Target, a cupin domain from Pannonibacter: MVHQFKIPDGEQAVLYGNAEDLGFHRFTVAGEFLSFPATGCAIHPLVVSMMPGEVTGWHQHHCPVFCYVLEGEIRVTYQGGQTRLFRQGECMVEAMRVTHQGENTGQSLARILTVFLNGDGLPEKAVMPEPAELEHCSPASC

Starting minibinder: SKAAREEYKEPISRVMELLMNVLEQLEKYDDEVVEELAEEVEEIMEEMADYHENIDEKSEEELRAVLEEAQEILQELLAELNKRQ

A model of the two together, with the target as the first chain:
């Protein structure tokens, strides 16, 4: 039996040169367990570009979505009011069953690599209505 | 393993934050359904806090189970919040 071992301290036999480990993701940002599609699997990568002040609209996802901020920043608001800021070089697996909206709250172009892990014949995104807690403070009344 | 259990701290914290925030919004409505949900949240929050603080004393199966339950309660809160608009 042959065992594979990492080379100890100071050197790793890494096929990819110097790798930056972005973390092993088992959960979405909302703490949901990942559940990959069972059939019809496909990977659909996008680079989403957003000017300052642009929003994605409120939505959920029917598949896991890996995101990496290539440039700028994006603030994501989750139903219930919690927000998270993601900056250049950060990644995450976005919430699936918790309605959310991304906004470029920075002052420059934001570019986000967005990778849908599609399958089961479902659309990548489900447009959702604006969450009820936000309707109490419309732009005209705030 | 110890490393695998440590991975549960962050998602537990995330769900606890979401539960608190959504419940706060829902508690603006004064009815029996909201009161029952608040009791469920109080119970799961106490359990999650204990698990988070004492993570080395829990099995991975226990950690998975508490997080799954918390996720189910979160979905109940979100569904009830949506109904009240």
């Amino acid at each position: 039996m042959v065992h594979q071992f990492k080379i100890p301290d100071g050197e790793q036999a890494v096929l990819y040169g110097n790798a930056e480990d972005l973390g092993f993701h088992r959960f979405t940002v909302a703490g949901e367990f990942l559940s990959f599609p069972a059939t019809g699997c496909a990977i659909h990568p996008l680079v989403v570009s957003m000017m300052p002040g642009e929003v994605t609209g409120w939505h959920q996802h029917h598949c896991p979505v890996f995101c990496y901020v290539l440039e700028g920043e994006i603030r994501v608001t989750y139903q219930g009011g919690q927000t998270r800021l993601f900056r250049q070089g950060e990644c995450m697996v976005e919430a699936m069953r918790v309605t959310h909206q991304g906004e470029n709250t920075g002052q420059s172009l934001a570019r986000i690599l967005t990778v849908f892990l599609n399958g089961d014949g479902l659309p990548e995104k489900a447009v959702m209505p604006e969450p009820a807690e936000l309707e109490h403070c419309s732009p005209a009344s705030c | 393993s110890k490393a695998a259990r440590e991975e549960y701290k962050e998602p537990i914290s995330r769900v606890m934050e979401l539960l608190m925030n959504v419940l706060e919004q829902l508690e603006k409505y004064d009815d029996e359904v909201v009161e029952e949900l608040a009791e469920e949240v109080e119970e799961i929050m106490e359990e999650m806090a204990d698990y988070h603080e004492n993570i080395d004393e829990k099995s991975e199966e226990e950690l998975r189970a508490v997080l799954e339950e918390a996720q189910e309660i979160l979905q109940e809160l979100l569904a009830e919040l949506n109904k009240r608009q």

All complexes described here are computer models, and their binding outcomes are predictions rather than measurements.

## Round 1: N21G

Problem: Does the binder mutation N21G undermine what the starting design does well?

Solution: No, it is predicted to build on it and becomes the current lead. N21, in helix 1, rests against target G80, which glycine only grazes. Binder Q25 leaves target E133 and hydrogen-bonds to the G80 backbone. Removing the side chain may let the helix settle closer to this loop.

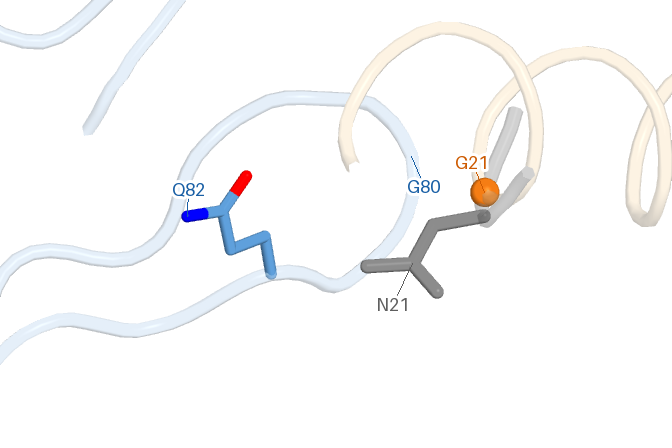
N21G near target G80 and Q82, with the old side chain gray, the new one orange and target residues blue. Only one of the repeated predictions is pictured each time, with dashes for its possible hydrogen bonds; a bond that most other predictions lack is treated as absent in the text.

## Round 2: Y51H

Problem: Would Y51H be expected to bind less well than the current lead?

Solution: No, comparable binding is predicted, and the lead stands. Neither residue at this helix 2 position keeps contact with the target. Binder Q25 loses its new hydrogen bond at no evident cost.

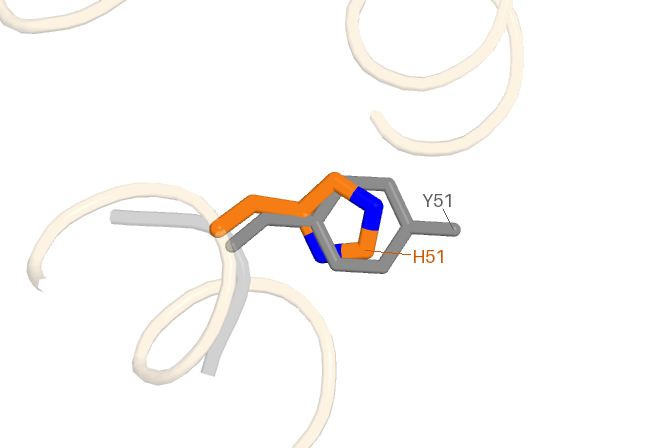
Y51H, with no target residue near enough to draw.

## Round 3: L18P+Q25H+L67F

Problem: Does L18P+Q25H+L67F impair predicted binding?

Solution: Yes, predicted binding suffers severely, and no reliable pose emerges. In the lead, L18 meets target A30 and Q82, Q25 meets target G80, and L67 meets target F27 and F33. Proline may disrupt helix 1, but the mutations cannot be judged separately.

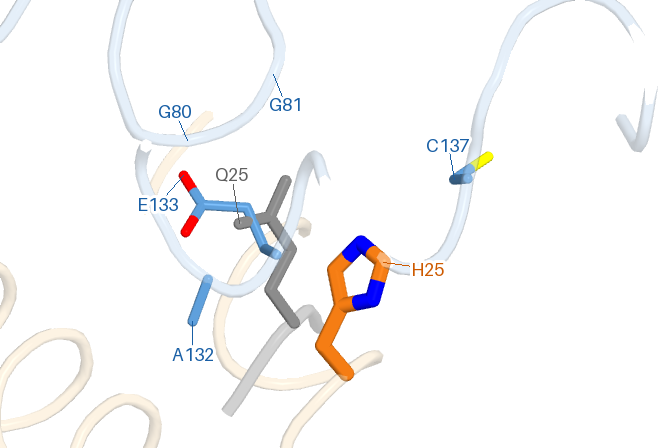
Q25H near target G80, G81, A132, E133 and C137.

## Round 4: Q71E

Problem: Does Q71E undermine the current lead's strengths?

Solution: Yes, it is predicted to undermine them. Q71, in helix 3, hydrogen-bonds to the backbone of target A30 and G31. Glutamate bonds to the backbone of target E32 instead and sits near that residue's negative charge. Losing the amide's hydrogen-bond donor and adding repulsion probably both hurt.

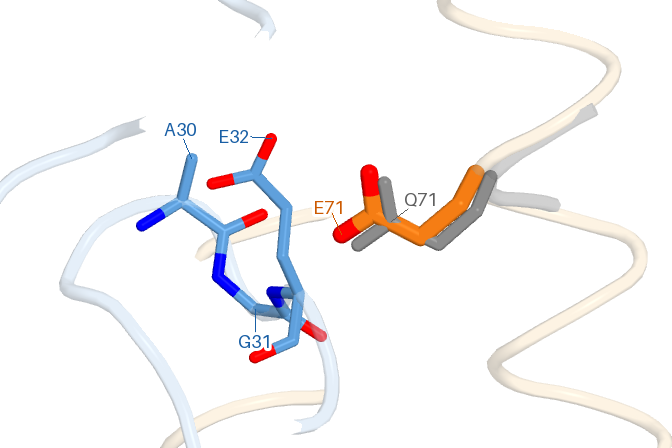
Q71E beside target A30, G31 and E32.

## Round 5: L18R

Problem: Should L18R be expected to bind less well than the current lead?

Solution: Yes, it is predicted to bind far more weakly, with no dependable pose. Leucine in helix 1 nestles against target A30 and Q82, a spot that seems unable to accommodate a long, charged side chain.

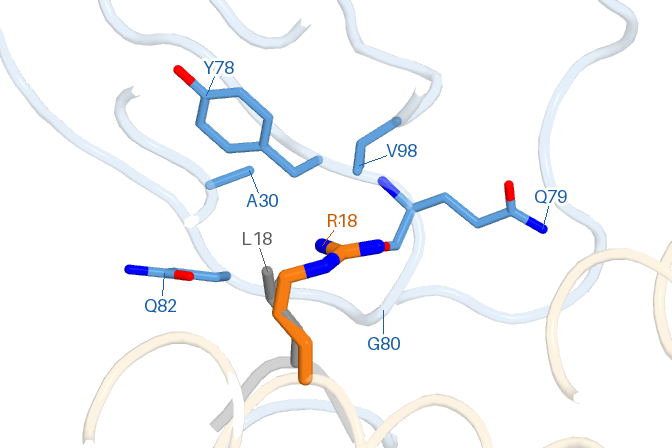
L18R among target A30, Y78, Q79, G80, Q82 and V98.

## Round 6: Q85E

Problem: Is modelled binding impaired by Q85E?

Solution: No, modelled binding is left intact, and the lead is unchanged. The binder's terminal glutamine lies against target P131 and A132. Glutamate hydrogen-bonds to the A132 backbone but approaches negatively charged target E133, so gain and penalty may cancel.

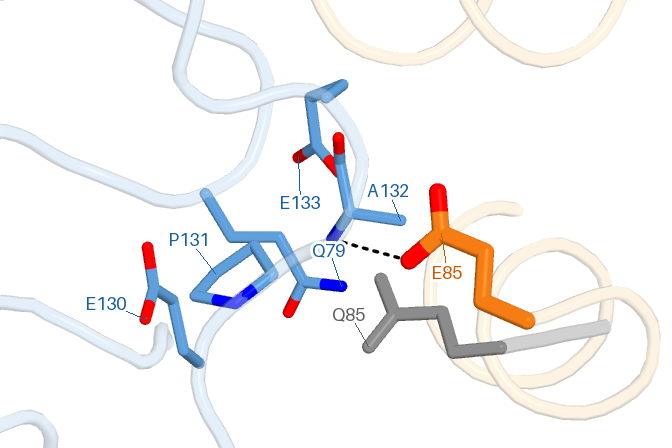
Q85E near target Q79 and E130 through E133.

## Round 7: L67A

Problem: Does L67A undercut what the current lead already achieves?

Solution: Yes, the prediction is that it does. Leucine in helix 3 spans target F27 and F33, while alanine reaches only F27. Binder E7 also loses its salt bridge to target R26, and binder Q71 its bond to target G31. New contacts around target F24 apparently cannot replace this hydrophobic filling.

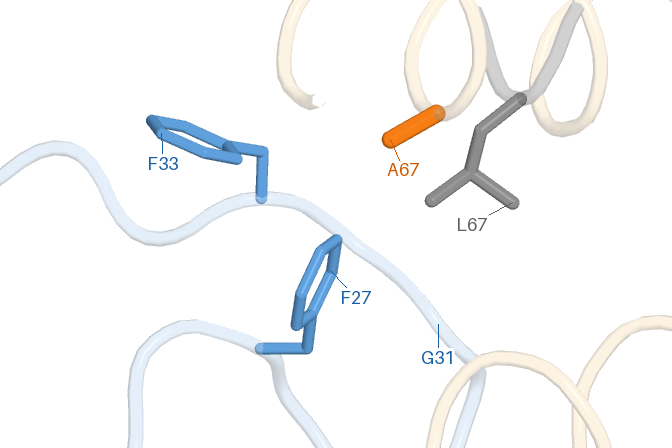
L67A facing target F27, G31 and F33.

## Round 8: L18Y

Problem: Would L18Y be expected to bind more poorly than the current lead?

Solution: Yes, much poorer binding is predicted. Tyrosine keeps leucine's contacts with target A30 and Q82 and adds target Y78, but binder Q25 comes away from target G80. The ring may be too bulky for helix 1 to seat properly. Alongside L18R, this suggests a site fitted to a compact hydrophobic residue.

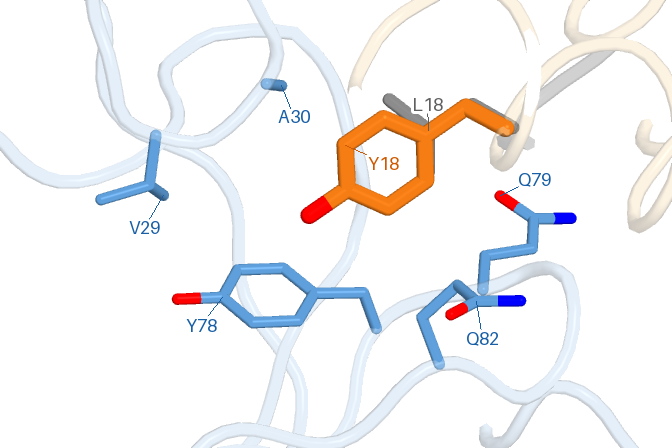
L18Y among target V29, A30, Y78, Q79 and Q82.

## Round 9: R14H+V15I+E17N

Problem: Does R14H+V15I+E17N impair computed binding?

Solution: Yes, computed binding is impaired. In helix 1, H14 removes arginine's charge clash with target R84 and reaches target V29, while N17 keeps glutamate's contact with target Q82. However, I15 only brushes target A30, where valine rested on target G31, and binder Q71 loses its bond to G31. Disturbing that loop may outweigh the relief, though no mutation is isolated.

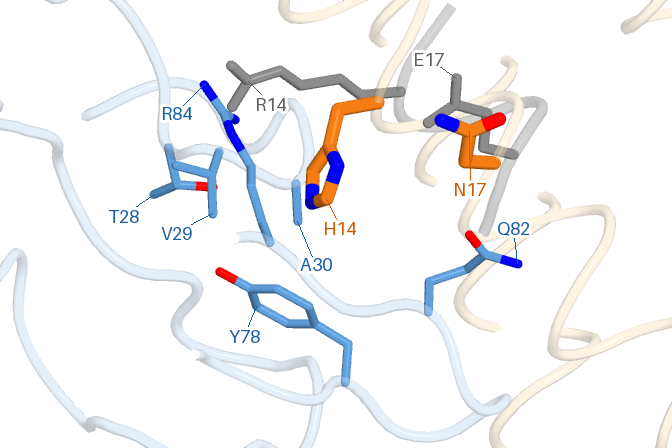
R14H and E17N near target T28, V29, A30, Y78, Q82 and R84.

## Round 10: R14M+E17Q+E24K

Problem: Does R14M+E17Q+E24K undermine the current lead's fit?

Solution: No, it is predicted to improve on it and becomes the new lead. M14 replaces the repulsion from target R84 with packing against target V29, A30, Y78 and R84. Q17 stays on target Q82 and adds a hydrogen bond to R84, while position 24 has no lasting contact before or after. Binder Q25 loses its bond to target G80. Methionine's flexible, nonpolar chain plausibly suits this patch, but credit belongs to the set.

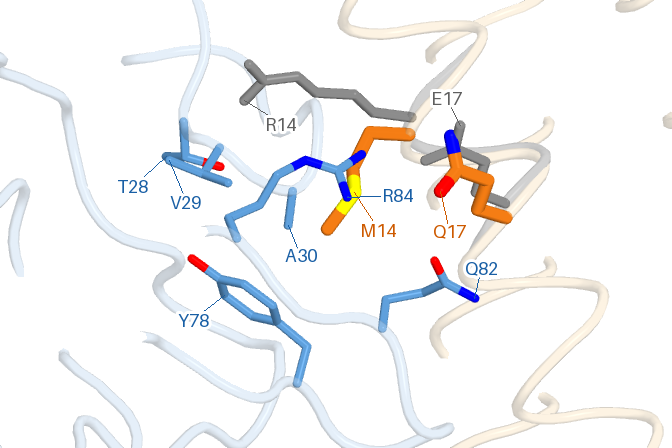
R14M and E17Q near target T28, V29, A30, Y78, Q82 and R84.

## Round 11: R64F

Problem: Would R64F be expected to bind less well than the current lead?

Solution: Yes, it is predicted to bind more weakly. Both side chains lie against target F33 from helix 3, and helix 1 even gains contacts. These changes do not explain the decline.

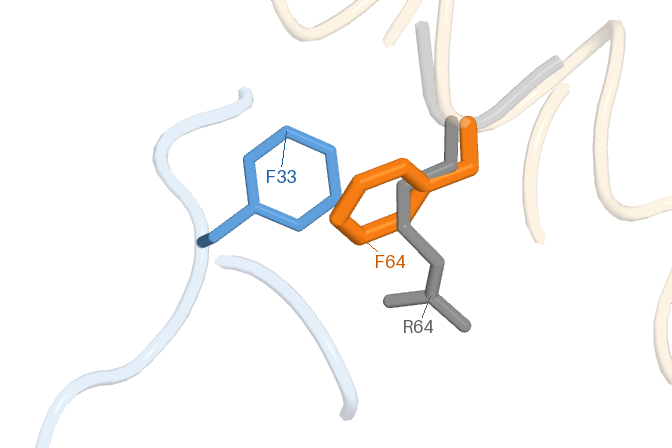
R64F beside target F33.

## Round 12: L78M

Problem: Does L78M harm predicted binding?

Solution: No, predicted binding holds level, and the lead stays. Methionine in helix 3 keeps leucine's contacts with target Q79 and V98 and extends to target T99, while binder Q17 loses its bond to target R84. The site appears to accept either long hydrophobic residue.

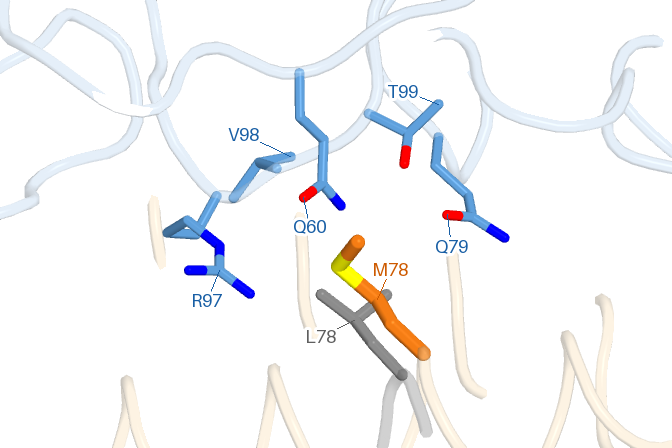
L78M among target Q60, Q79, R97, V98 and T99.

## Round 13: E7L

Problem: Does E7L erode what the current lead does well?

Solution: Yes, in the model it does. Glutamate near the start of helix 1 forms a salt bridge with target R26. Leucine touches R26 and target F24 but cannot pair with the charge, which likely accounts for the loss.

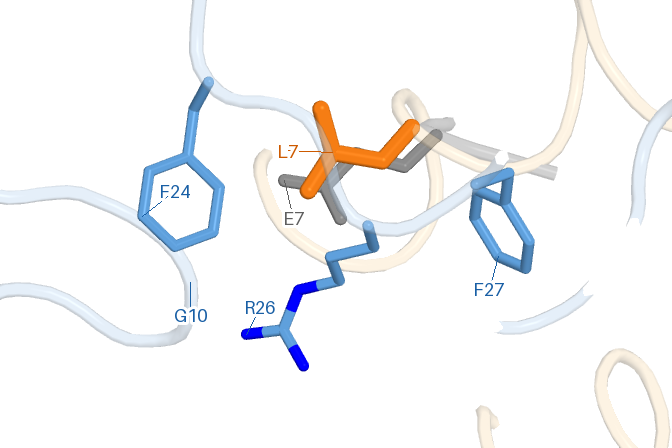
E7L near target G10, F24, R26 and F27.

## Round 14: V15D+G21H+Q71I

Problem: Is V15D+G21H+Q71I expected to bind less well than the current lead?

Solution: Yes, predicted binding drops drastically, and the model finds no convincing pose. Aspartate puts a charge where valine skims target A30 and G31, histidine adds bulk beside target G80, and isoleucine cannot make glutamine's hydrogen bonds to the A30 and G31 backbone. Any of these could contribute.

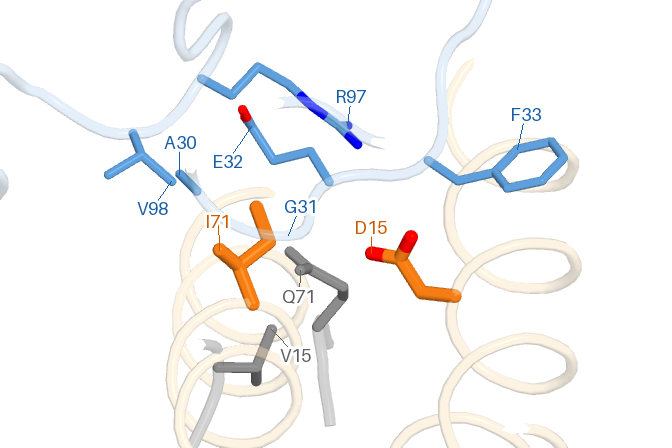
Q71I and V15D near target A30 through F33, R97 and V98.

## Round 15: Y8V+E68L+Q85M

Problem: Does Y8V+E68L+Q85M impair computed binding?

Solution: Yes, computed binding falls sharply, leaving no trustworthy pose. In the lead, Y8 contacts target F27, E68 target F33, and Q85 target A132. Losing the aromatic ring against F27 is a plausible cause, but it is not tested alone.

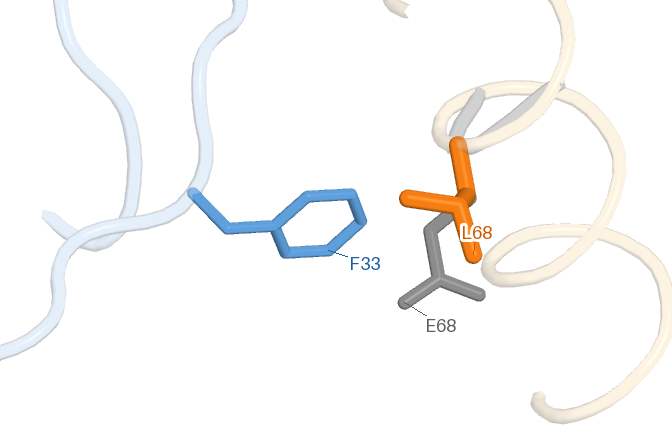
E68L beside target F33, with the variant laid onto the earlier design's pose.

## Round 16: E68D

Problem: Does E68D undermine the current lead's modelled hold on the target?

Solution: No, it is predicted to keep pace, though it is not adopted. The shorter aspartate lets go of target F33, as does binder L67, while binder E60 gains a salt bridge with target R26. Glutamate's contact seems dispensable, or the new pairing compensates.

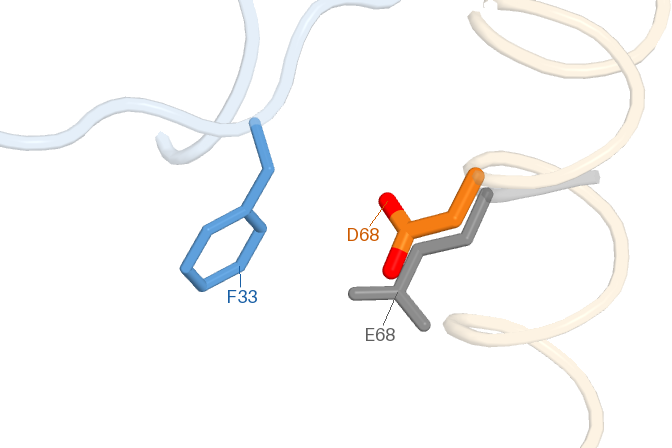
E68D near target F33.

## Round 17: Y8F+L78V+N82Q

Problem: Should Y8F+L78V+N82Q be expected to bind less well than the current lead?

Solution: Yes, its predicted binding is weaker. F8 preserves the contact with target F27. V78 retains target Q79 but falls short of target V98, and binder Q82 gives up asparagine's hydrogen bond to Q79, merely skirting target Q60 and M128. Helix 1 also loosens from target Q82 and R84. Side-chain length late in helix 3 may matter, though the effects are entangled.

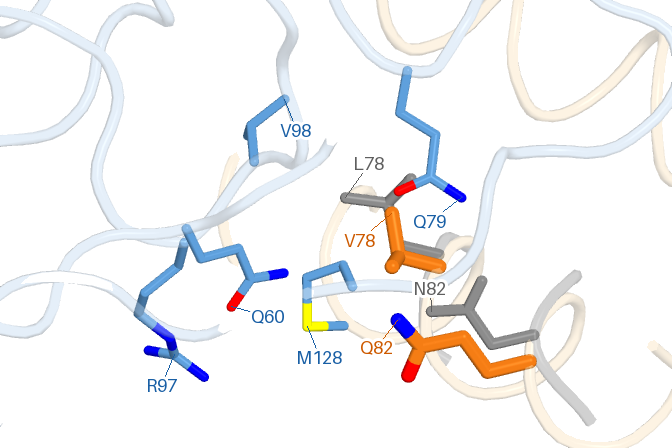
L78V and N82Q near target Q60, Q79, R97, V98 and M128.

## Round 18: E7D+G21A+Q25E

Problem: Is modelled binding impaired by E7D+G21A+Q25E?

Solution: Yes, modelled binding is heavily impaired. D7 keeps the salt bridge with target R26. A21 presses on target G80, which glycine only grazed, and E25 sits by target E133 where glutamine lay on G80. Crowding and like-charge repulsion are both plausible, and cannot be separated here.

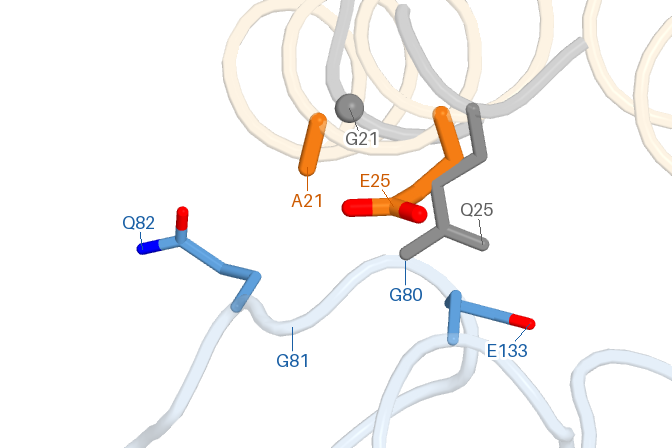
Q25E and G21A near target G80, G81, Q82 and E133.

## Round 19: V22N

Problem: Does V22N undermine what the current lead does well?

Solution: No, it is predicted to build on it and takes over as lead. Valine in helix 1 hardly reaches target Q79 and G80. Asparagine hydrogen-bonds to the backbone of both and rests against Q79, while binder V15 settles onto target G31. A short amide appears well matched to this loop's available backbone groups.

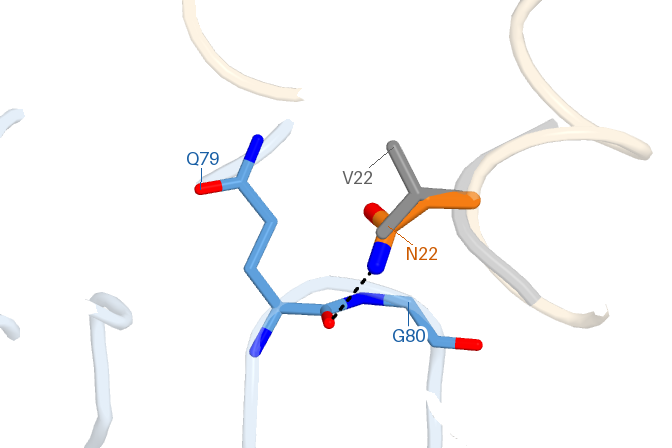
V22N beside target Q79 and G80, with the old binder laid onto the new pose.

## What this target wants

The best design carries R14M+E17Q+N21G+V22N+E24K and is predicted to bind far better than the start, with a confidently modelled interface.

Final sequence: SKAAREEYKEPISMVMQLLMGNLKQLEKYDDEVVEELAEEVEEIMEEMADYHENIDEKSEEELRAVLEEAQEILQELLAELNKRQ

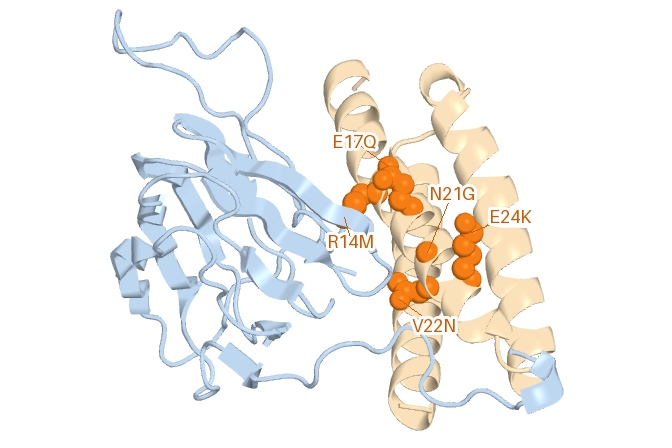
The final complex, with the target pale blue, the binder pale orange and side chains that differ from the start as orange spheres.

The predictions favor hydrophobic packing from helices 1 and 3: binder L18 against target A30, Q82 and V98, binder L67 against target F27 and F33, and leucine or methionine at binder position 78 against target V98. Binder Y8 and M14 extend that surface, although their support comes only from combined mutations.

They also favor well-placed polar groups: an acid at binder position 7 for target R26, and neutral amides at binder positions 22 and 71 for the backbone of target Q79 and G80, and A30 and G31, respectively. Binder Q17 and N82 add hydrogen bonds to target R84 and Q79, and glycine suits binder position 21. Binder positions 51, 68 and 85 tolerate the single changes tried.

The models argue against bulk or charge at binder position 18, shrinking L67, replacing R64 with phenylalanine, and placing an acid beside target E32. A larger side chain at binder position 21 and an acid at 25 also warrant caution.